A tryptophan on a strand of the target, a cupin type-1 domain-containing protein from Actinomycetes, meets four side chains of a 93-residue helical minibinder. All structures and binding effects described here are predictions, and none has been measured.

Target sequence: MASQQHNGSLYTGQEGILPPEGVYRDARGEIINLPPFPTVGVLVINSRRTAVRGNHWHANESHLMYVASGRMLYIEEDENGELFTLEMGSQDAVVSPRGRAHCTVFLEDSVIVVLSDADRTGRRYEDEVVRVPPLNERLDLSRYGLGR

Starting binder: MSREERIRRRAERLRERLTEEEREKIRRLARSGGREDREGFLAFARRAVAILETESAEETMSALFSSGLFRPADPLAAWRIVEEAAEERRRAR

Modelled complex:
């Protein structure tokens, strides 16, 4: 596809949930090949149900966010200021491109793996992050059973 | 003081210190993220950095977003210009 022309993915939340490149199962379990992504750093993020993370954008990095277990709502703001959401469960991935405000709302206790195209060695997680007013507060999330 | 409260106070300072003419100008500049008028946006960025008394592009951009006065269509282009203004201030100290 023509959308594969640069190191930062053209895939945004608007490209939708990315399936694994491959899933290989046998009696021992499964091997899951994640979508290709230019990766120099990896994070594992454990979050409890009802946690909210993000509400920011990154100037210098893009992320592929992969749900290893659990369920989350991914919220991203587009160039026109409109929000879209993706409900993501195990094996789902999304690319969060640089310059796009986003947040995650965890619908279950979840483990996500984040692939970063920038080196985070020696930096705090919040370095070079632009905070924005909470995106999740612009939506009615009661249908997801979060209680408020 | 929490980071969120610092951002809120800085956003308020921007709202209080910018004139109505400056507010109207930034609304126009935000459409392009500085692409159509780089010198105008850089002048604004220098003004914002000075009002906030900071050398941090992320603090400046966070305050601008929180103020409601500024939402660039191209945040990365805007970031580069704000970073330039912040760096100028760092060198001047």
């Amino acid at each position: 596809m023509a959308s594969q022309q640069h190191n930062g993915s053209l895939y945004t939340g608007q490209e939708g949930i990315l399936p694994p490149e491959g899933v290989y199962r046998d009696a021992r379990g499964e091997i899951i090949n994640l979508p290709p992504f230019p990766t120099v750093g990896v994070l594992v993020i454990n979050s409890r149900r009802t946690a909210v993370r993000g509400n920011h954008w990154h100037a210098n990095e893009s992320h592929l966010m992969y749900v290893a277990s659990g369920r989350m709502l991914y919220i991203e703001e587009d160039e026109n200021g409109e929000l879209f959401t993706l409900e993501m469960g195990s094996q789902d991935a999304v690319v969060s491109p640089r310059g796009r405000a986003h947040c995650t709302v965890f619908l279950e206790d979840s483990v996500i793996v984040v692939l970063s195209d920038a080196d985070r060695t020696g930096r705090r997680y919040e370095d070079e992050v632009v905070r924005v007013p909470p995106l999740n507060e612009r939506l009615d999330l009661s249908r997801y059973g979060l209680g408020r | 003081m929490s980071r969120e409260e610092r951002i809120r106070r800085r956003a308020e300072r921007l709202r209080e210190r910018l004139t109505e003419e400056e507010r109207e100008k930034i609304r126009r500049l935000a459409r392009s993220g500085g692409r159509e008028d780089r010198e105008g946006f850089l002048a604004f960025a220098r003004r914002a950095v000075a009002i906030l008394e900071t050398e941090s592009a992320e603090e400046t951009m966070s305050a601008l977003f929180s103020s409601g006065l500024f939402r660039p269509a191209d945040p990365l282009a805007a970031w580069r210009i704000v970073e330039e203004a912040a760096e100028e201030r760092r060198r001047a100290r």

Binder helices 4 and 5 surround this tryptophan, Trp57, while helices 1 and 4 meet the target strand from Val129 to Val132. Each step makes one substitution in the best design so far, which changes only when a substitution is kept.

Problem: What happens when binder loop residue Ala73 changes to Arg?

Solution: Binding is expected to stay about the same, so Ala73 remains. Alanine only grazes target Glu79. Arginine brushes both Glu79 and Asn80 but forms no salt bridge.

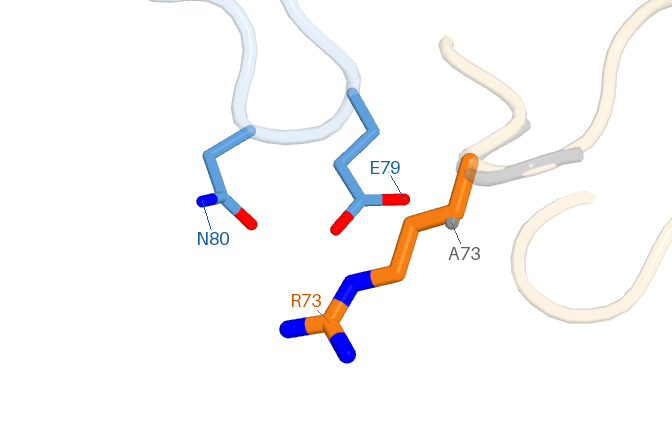
Ala73 to Arg, with the old side chain gray, the new one orange, and target Glu79 and Asn80 blue. Only one of the repeated predictions is pictured each time, with dashes for its possible hydrogen bonds; some don't hold up in repeat predictions, and the text doesn't count them.

Problem: How does Leu76 to Asp, in binder helix 5, fare?

Solution: It is expected to hurt badly. Leucine rests against target Ala59, Arg98 and Gly99, whereas the variant cannot be placed reliably. This patch probably prefers a nonpolar partner, despite the arginine's charge.

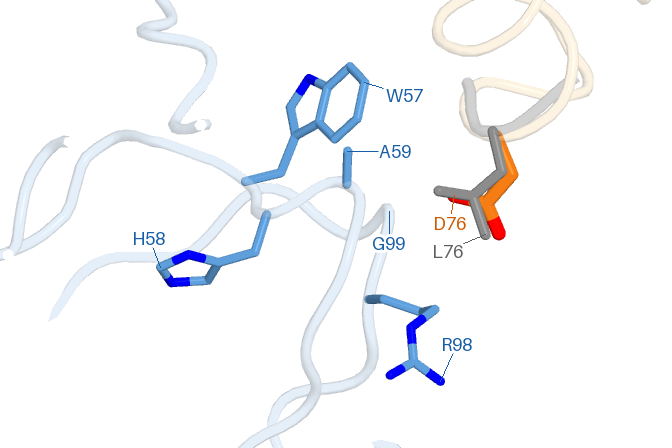
Leu76 to Asp, overlaid on the earlier pose, with target Ala59, Arg98 and Gly99.

Problem: In binder helix 4, what does Ser62 to Arg do?

Solution: This step is expected to hurt greatly. Serine hydrogen-bonds to the backbone of target Arg131, and with arginine no dependable complex emerges. A long, positive side chain may not fit so near that strand.

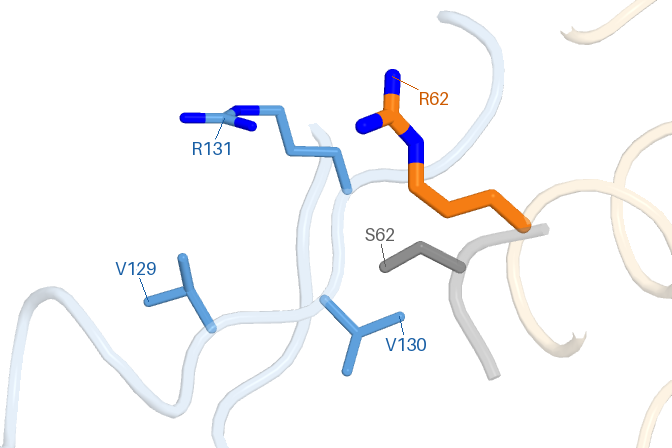
Ser62 to Arg beside target Val129, Val130 and Arg131.

Problem: What follows from Phe65 to Tyr in the same helix?

Solution: The substitution is expected to help and is kept. The ring still lies against target Trp57, Val130 and Val132, while tyrosine adds contact with Pro133 and a hydrogen bond to Trp57. Its hydroxyl likely supplies a polar anchor while preserving the aromatic fit.

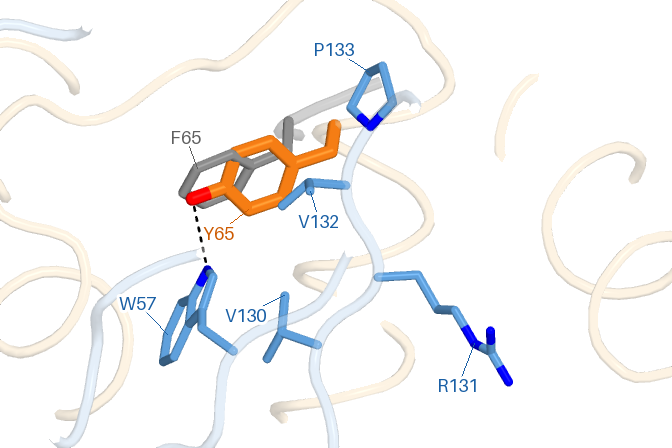
Phe65 to Tyr among target Trp57, Val130, Val132 and Pro133.

Problem: Does Pro75 to Val, in binder helix 5, change anything?

Solution: Valine is expected to hurt severely. Proline sits against target Trp57, and the variant has no convincing binding position. The compact proline ring may both fit the tryptophan and shape the start of the helix.

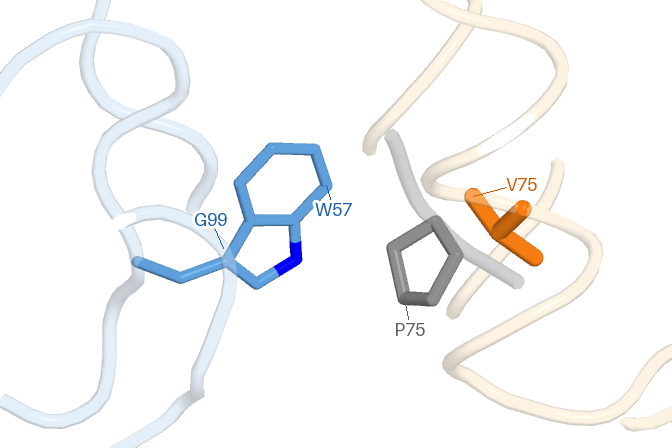
Pro75 to Val near target Trp57 and Gly99.

Problem: Further along that helix, what comes of Trp79 to Pro?

Solution: It is expected to hurt a great deal. The binder's tryptophan covers target Trp57 and Ala59; with proline, the docking becomes uncertain. Lost surface and a distorted helix could both contribute.

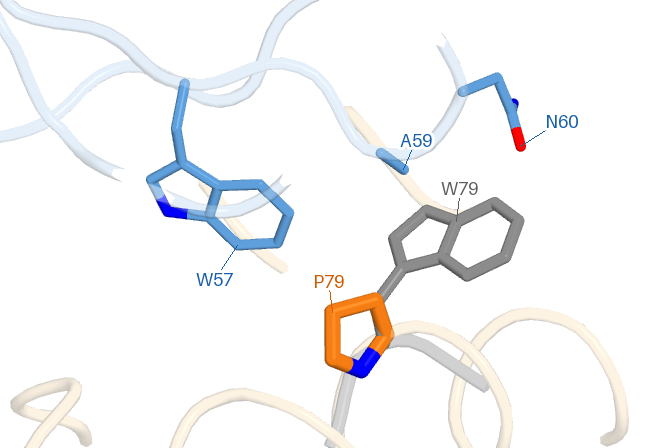
Trp79 to Pro, superimposed on the earlier pose, with target Trp57, Ala59 and Asn60.

Problem: What is the effect of Met61 to Tyr in binder helix 4?

Solution: Tyrosine here is expected to hurt sharply. Methionine nestles against target Trp57 and Val130, and its replacement yields no trustworthy arrangement. A flexible chain probably fits where a rigid ring cannot.

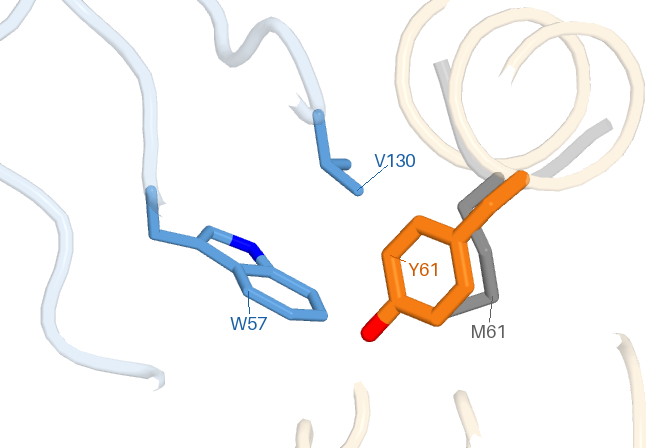
Met61 to Tyr, laid over the earlier pose, with target Trp57 and Val130.

Problem: How does the binder respond to Ser66 to Tyr, also in helix 4?

Solution: This step is expected to help greatly, and Tyr66 joins Tyr65 in the best design so far. Serine has no lasting target contact. Tyrosine lies along target Arg131, Val132 and Pro133 and hydrogen-bonds to the Val132 backbone. The added surface apparently outweighs losses elsewhere, including the hydrogen bond from binder Arg3 to target Val129.

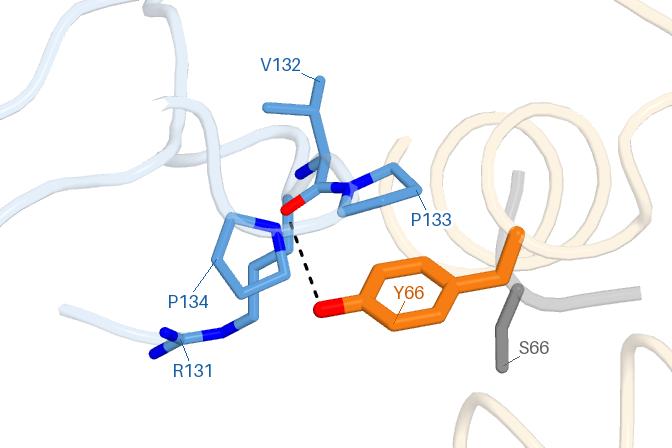
Ser66 to Tyr alongside target Arg131, Val132 and Pro133.

Problem: What about Glu58 to Met, earlier in that helix?

Solution: Methionine is expected to hurt. Both side chains touch target Asp127 through Val130, so the local contacts offer no explanation. Elsewhere, binder Arg71 loses contact with target Gly81 and the Glu79 backbone.

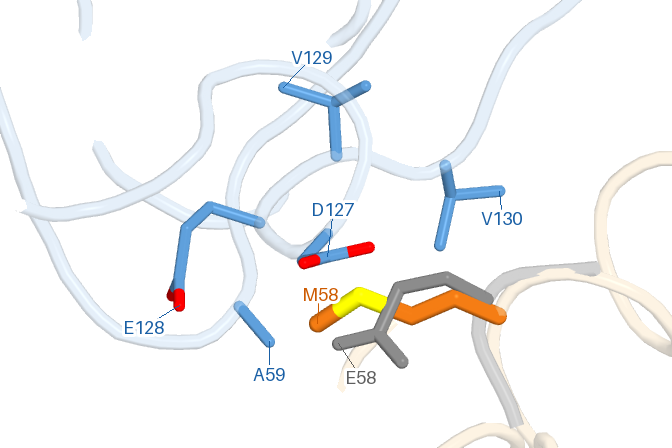
Glu58 to Met beside target Asp127 through Val130.

Problem: In binder helix 1, how does Glu4 to Tyr turn out?

Solution: The change is expected to hurt. Glutamate skims target Pro134, while tyrosine finds no steady partner. So small a contact difference leaves the cause unclear.

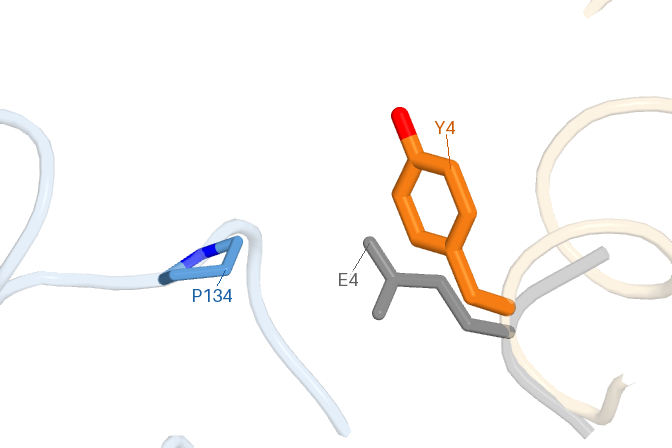
Glu4 to Tyr near target Pro134.

Problem: What does Arg80 to Met do in binder helix 5?

Solution: It is expected to hurt. Neither residue consistently touches the target, so the contacts do not account for this.

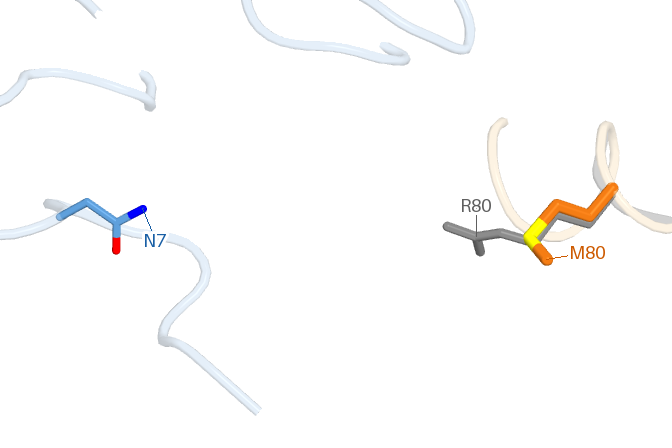
Arg80 to Met, shown with target Asn7.

Problem: Back in binder helix 4, what results from Glu58 to Ala?

Solution: Alanine is expected to help and is carried forward. It touches only target Asp127, while binder Trp79 gains contact with target Glu128. Removing a negative charge near two acidic residues may be useful, but methionine removes it too and fares worse, so small size probably matters.

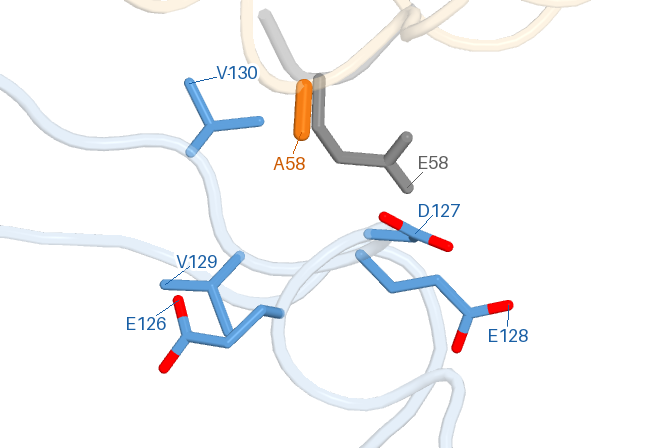
Glu58 to Ala facing target Asp127, Glu128 and their neighbours.

Problem: With Tyr66 and Ala58 now in the binder, how does Trp79 to Pro fare?

Solution: Again, it is expected to hurt badly. Tryptophan here spans target Trp57, Ala59, Glu128 and Val130, while proline reaches only Trp57. Binder Ala58 also loses target Asp127. The broad ring, an intact helix, or both still seem necessary.

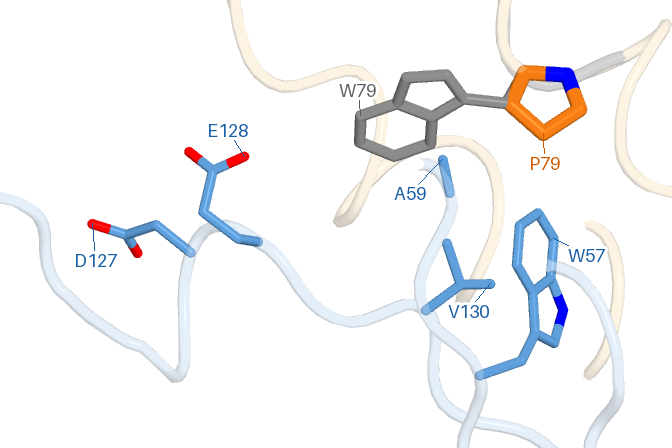
Trp79 to Pro with target Trp57, Ala59, Glu128 and Val130.

Problem: What happens with Tyr66 to Ser in binder helix 4?

Solution: Returning to serine is expected to hurt, so Tyr66 stays. Its packing along target Arg131 to Pro133 and its backbone hydrogen bond disappear with the ring. Binder Tyr65 regains target Pro133, apparently too little to compensate.

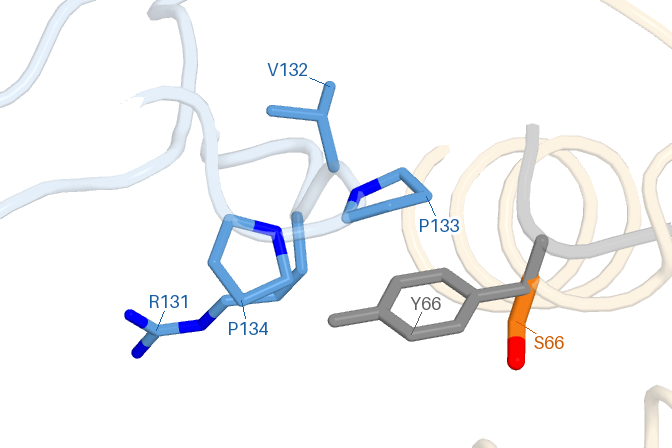
Tyr66 to Ser beside target Arg131 through Pro134.

Problem: What comes of Leu76 to Phe in binder helix 5?

Solution: This substitution is expected to hurt severely. Phenylalanine keeps contact with target Arg98 and Gly99 but loses Ala59. Together with the aspartate result, this suggests that leucine's branched shape matters as well as its nonpolar character.

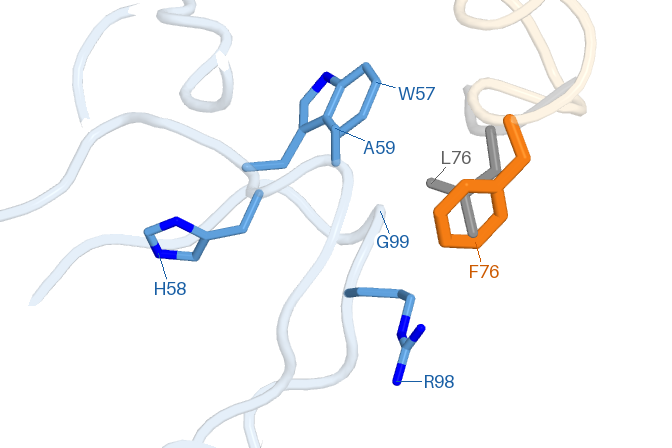
Leu76 to Phe near target Ala59, Arg98 and Gly99.

Problem: How does Glu12 to Gln, in binder helix 1, compare?

Solution: It is expected to make little difference, and Glu12 remains. Neither side chain has a stable target contact, which may explain why the charge matters so little.

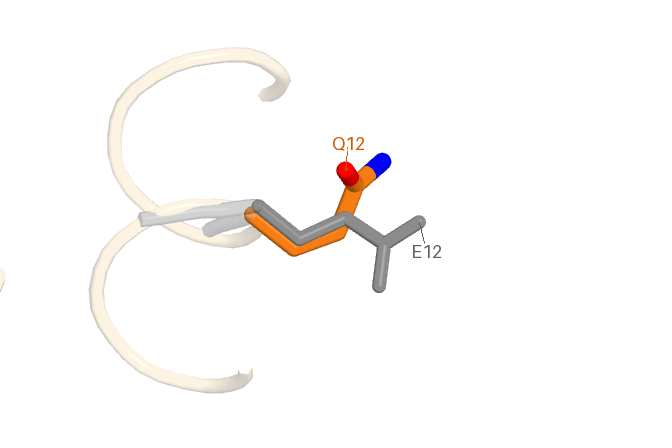
Glu12 to Gln, with no target residue close enough to draw.

The best design overall carries Glu58 to Ala, Phe65 to Tyr and Ser66 to Tyr. It is predicted to bind far better than the start, with a confidently modelled interface.

Final binder: MSREERIRRRAERLRERLTEEEREKIRRLARSGGREDREGFLAFARRAVAILETESAAETMSALYYSGLFRPADPLAAWRIVEEAAEERRRAR

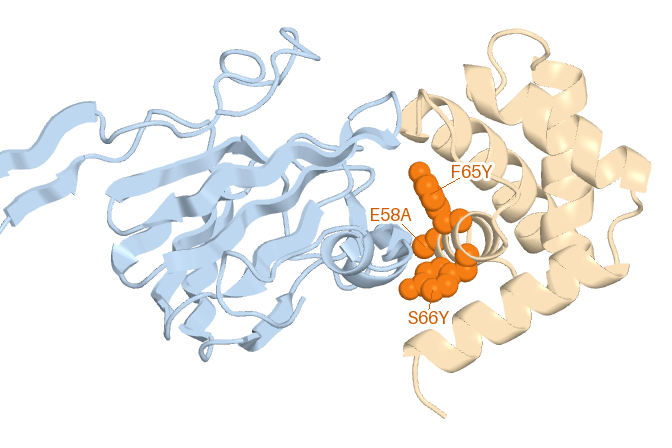
The whole final complex, with the target pale blue, the binder pale orange, and side chains that differ from the start as orange spheres.

The predictions favor a binder that encloses target Trp57 and Val130 in closely fitted, largely nonpolar side chains: flexible Met61, compact Pro75, broad Trp79 and hydrogen-bonding Tyr65. Along target Arg131 to Pro133, they favor small Ser62 and aromatic Tyr66 on the binder, each bonding to the target backbone. Binder Leu76 suits the target's Ala59, Arg98 and Gly99 patch, and small, neutral Ala58 suits the area by target Asp127. Binder Arg71 adds a salt bridge to target Glu77, though no step tests it.

In the binder, the predictions argue against proline at 79, valine at 75, tyrosine at 61, arginine at 62, methionine at 58, and an acidic or aromatic replacement at 76. They also favor leaving Glu4 and Arg80 in place, even though these make little or no contact with the target.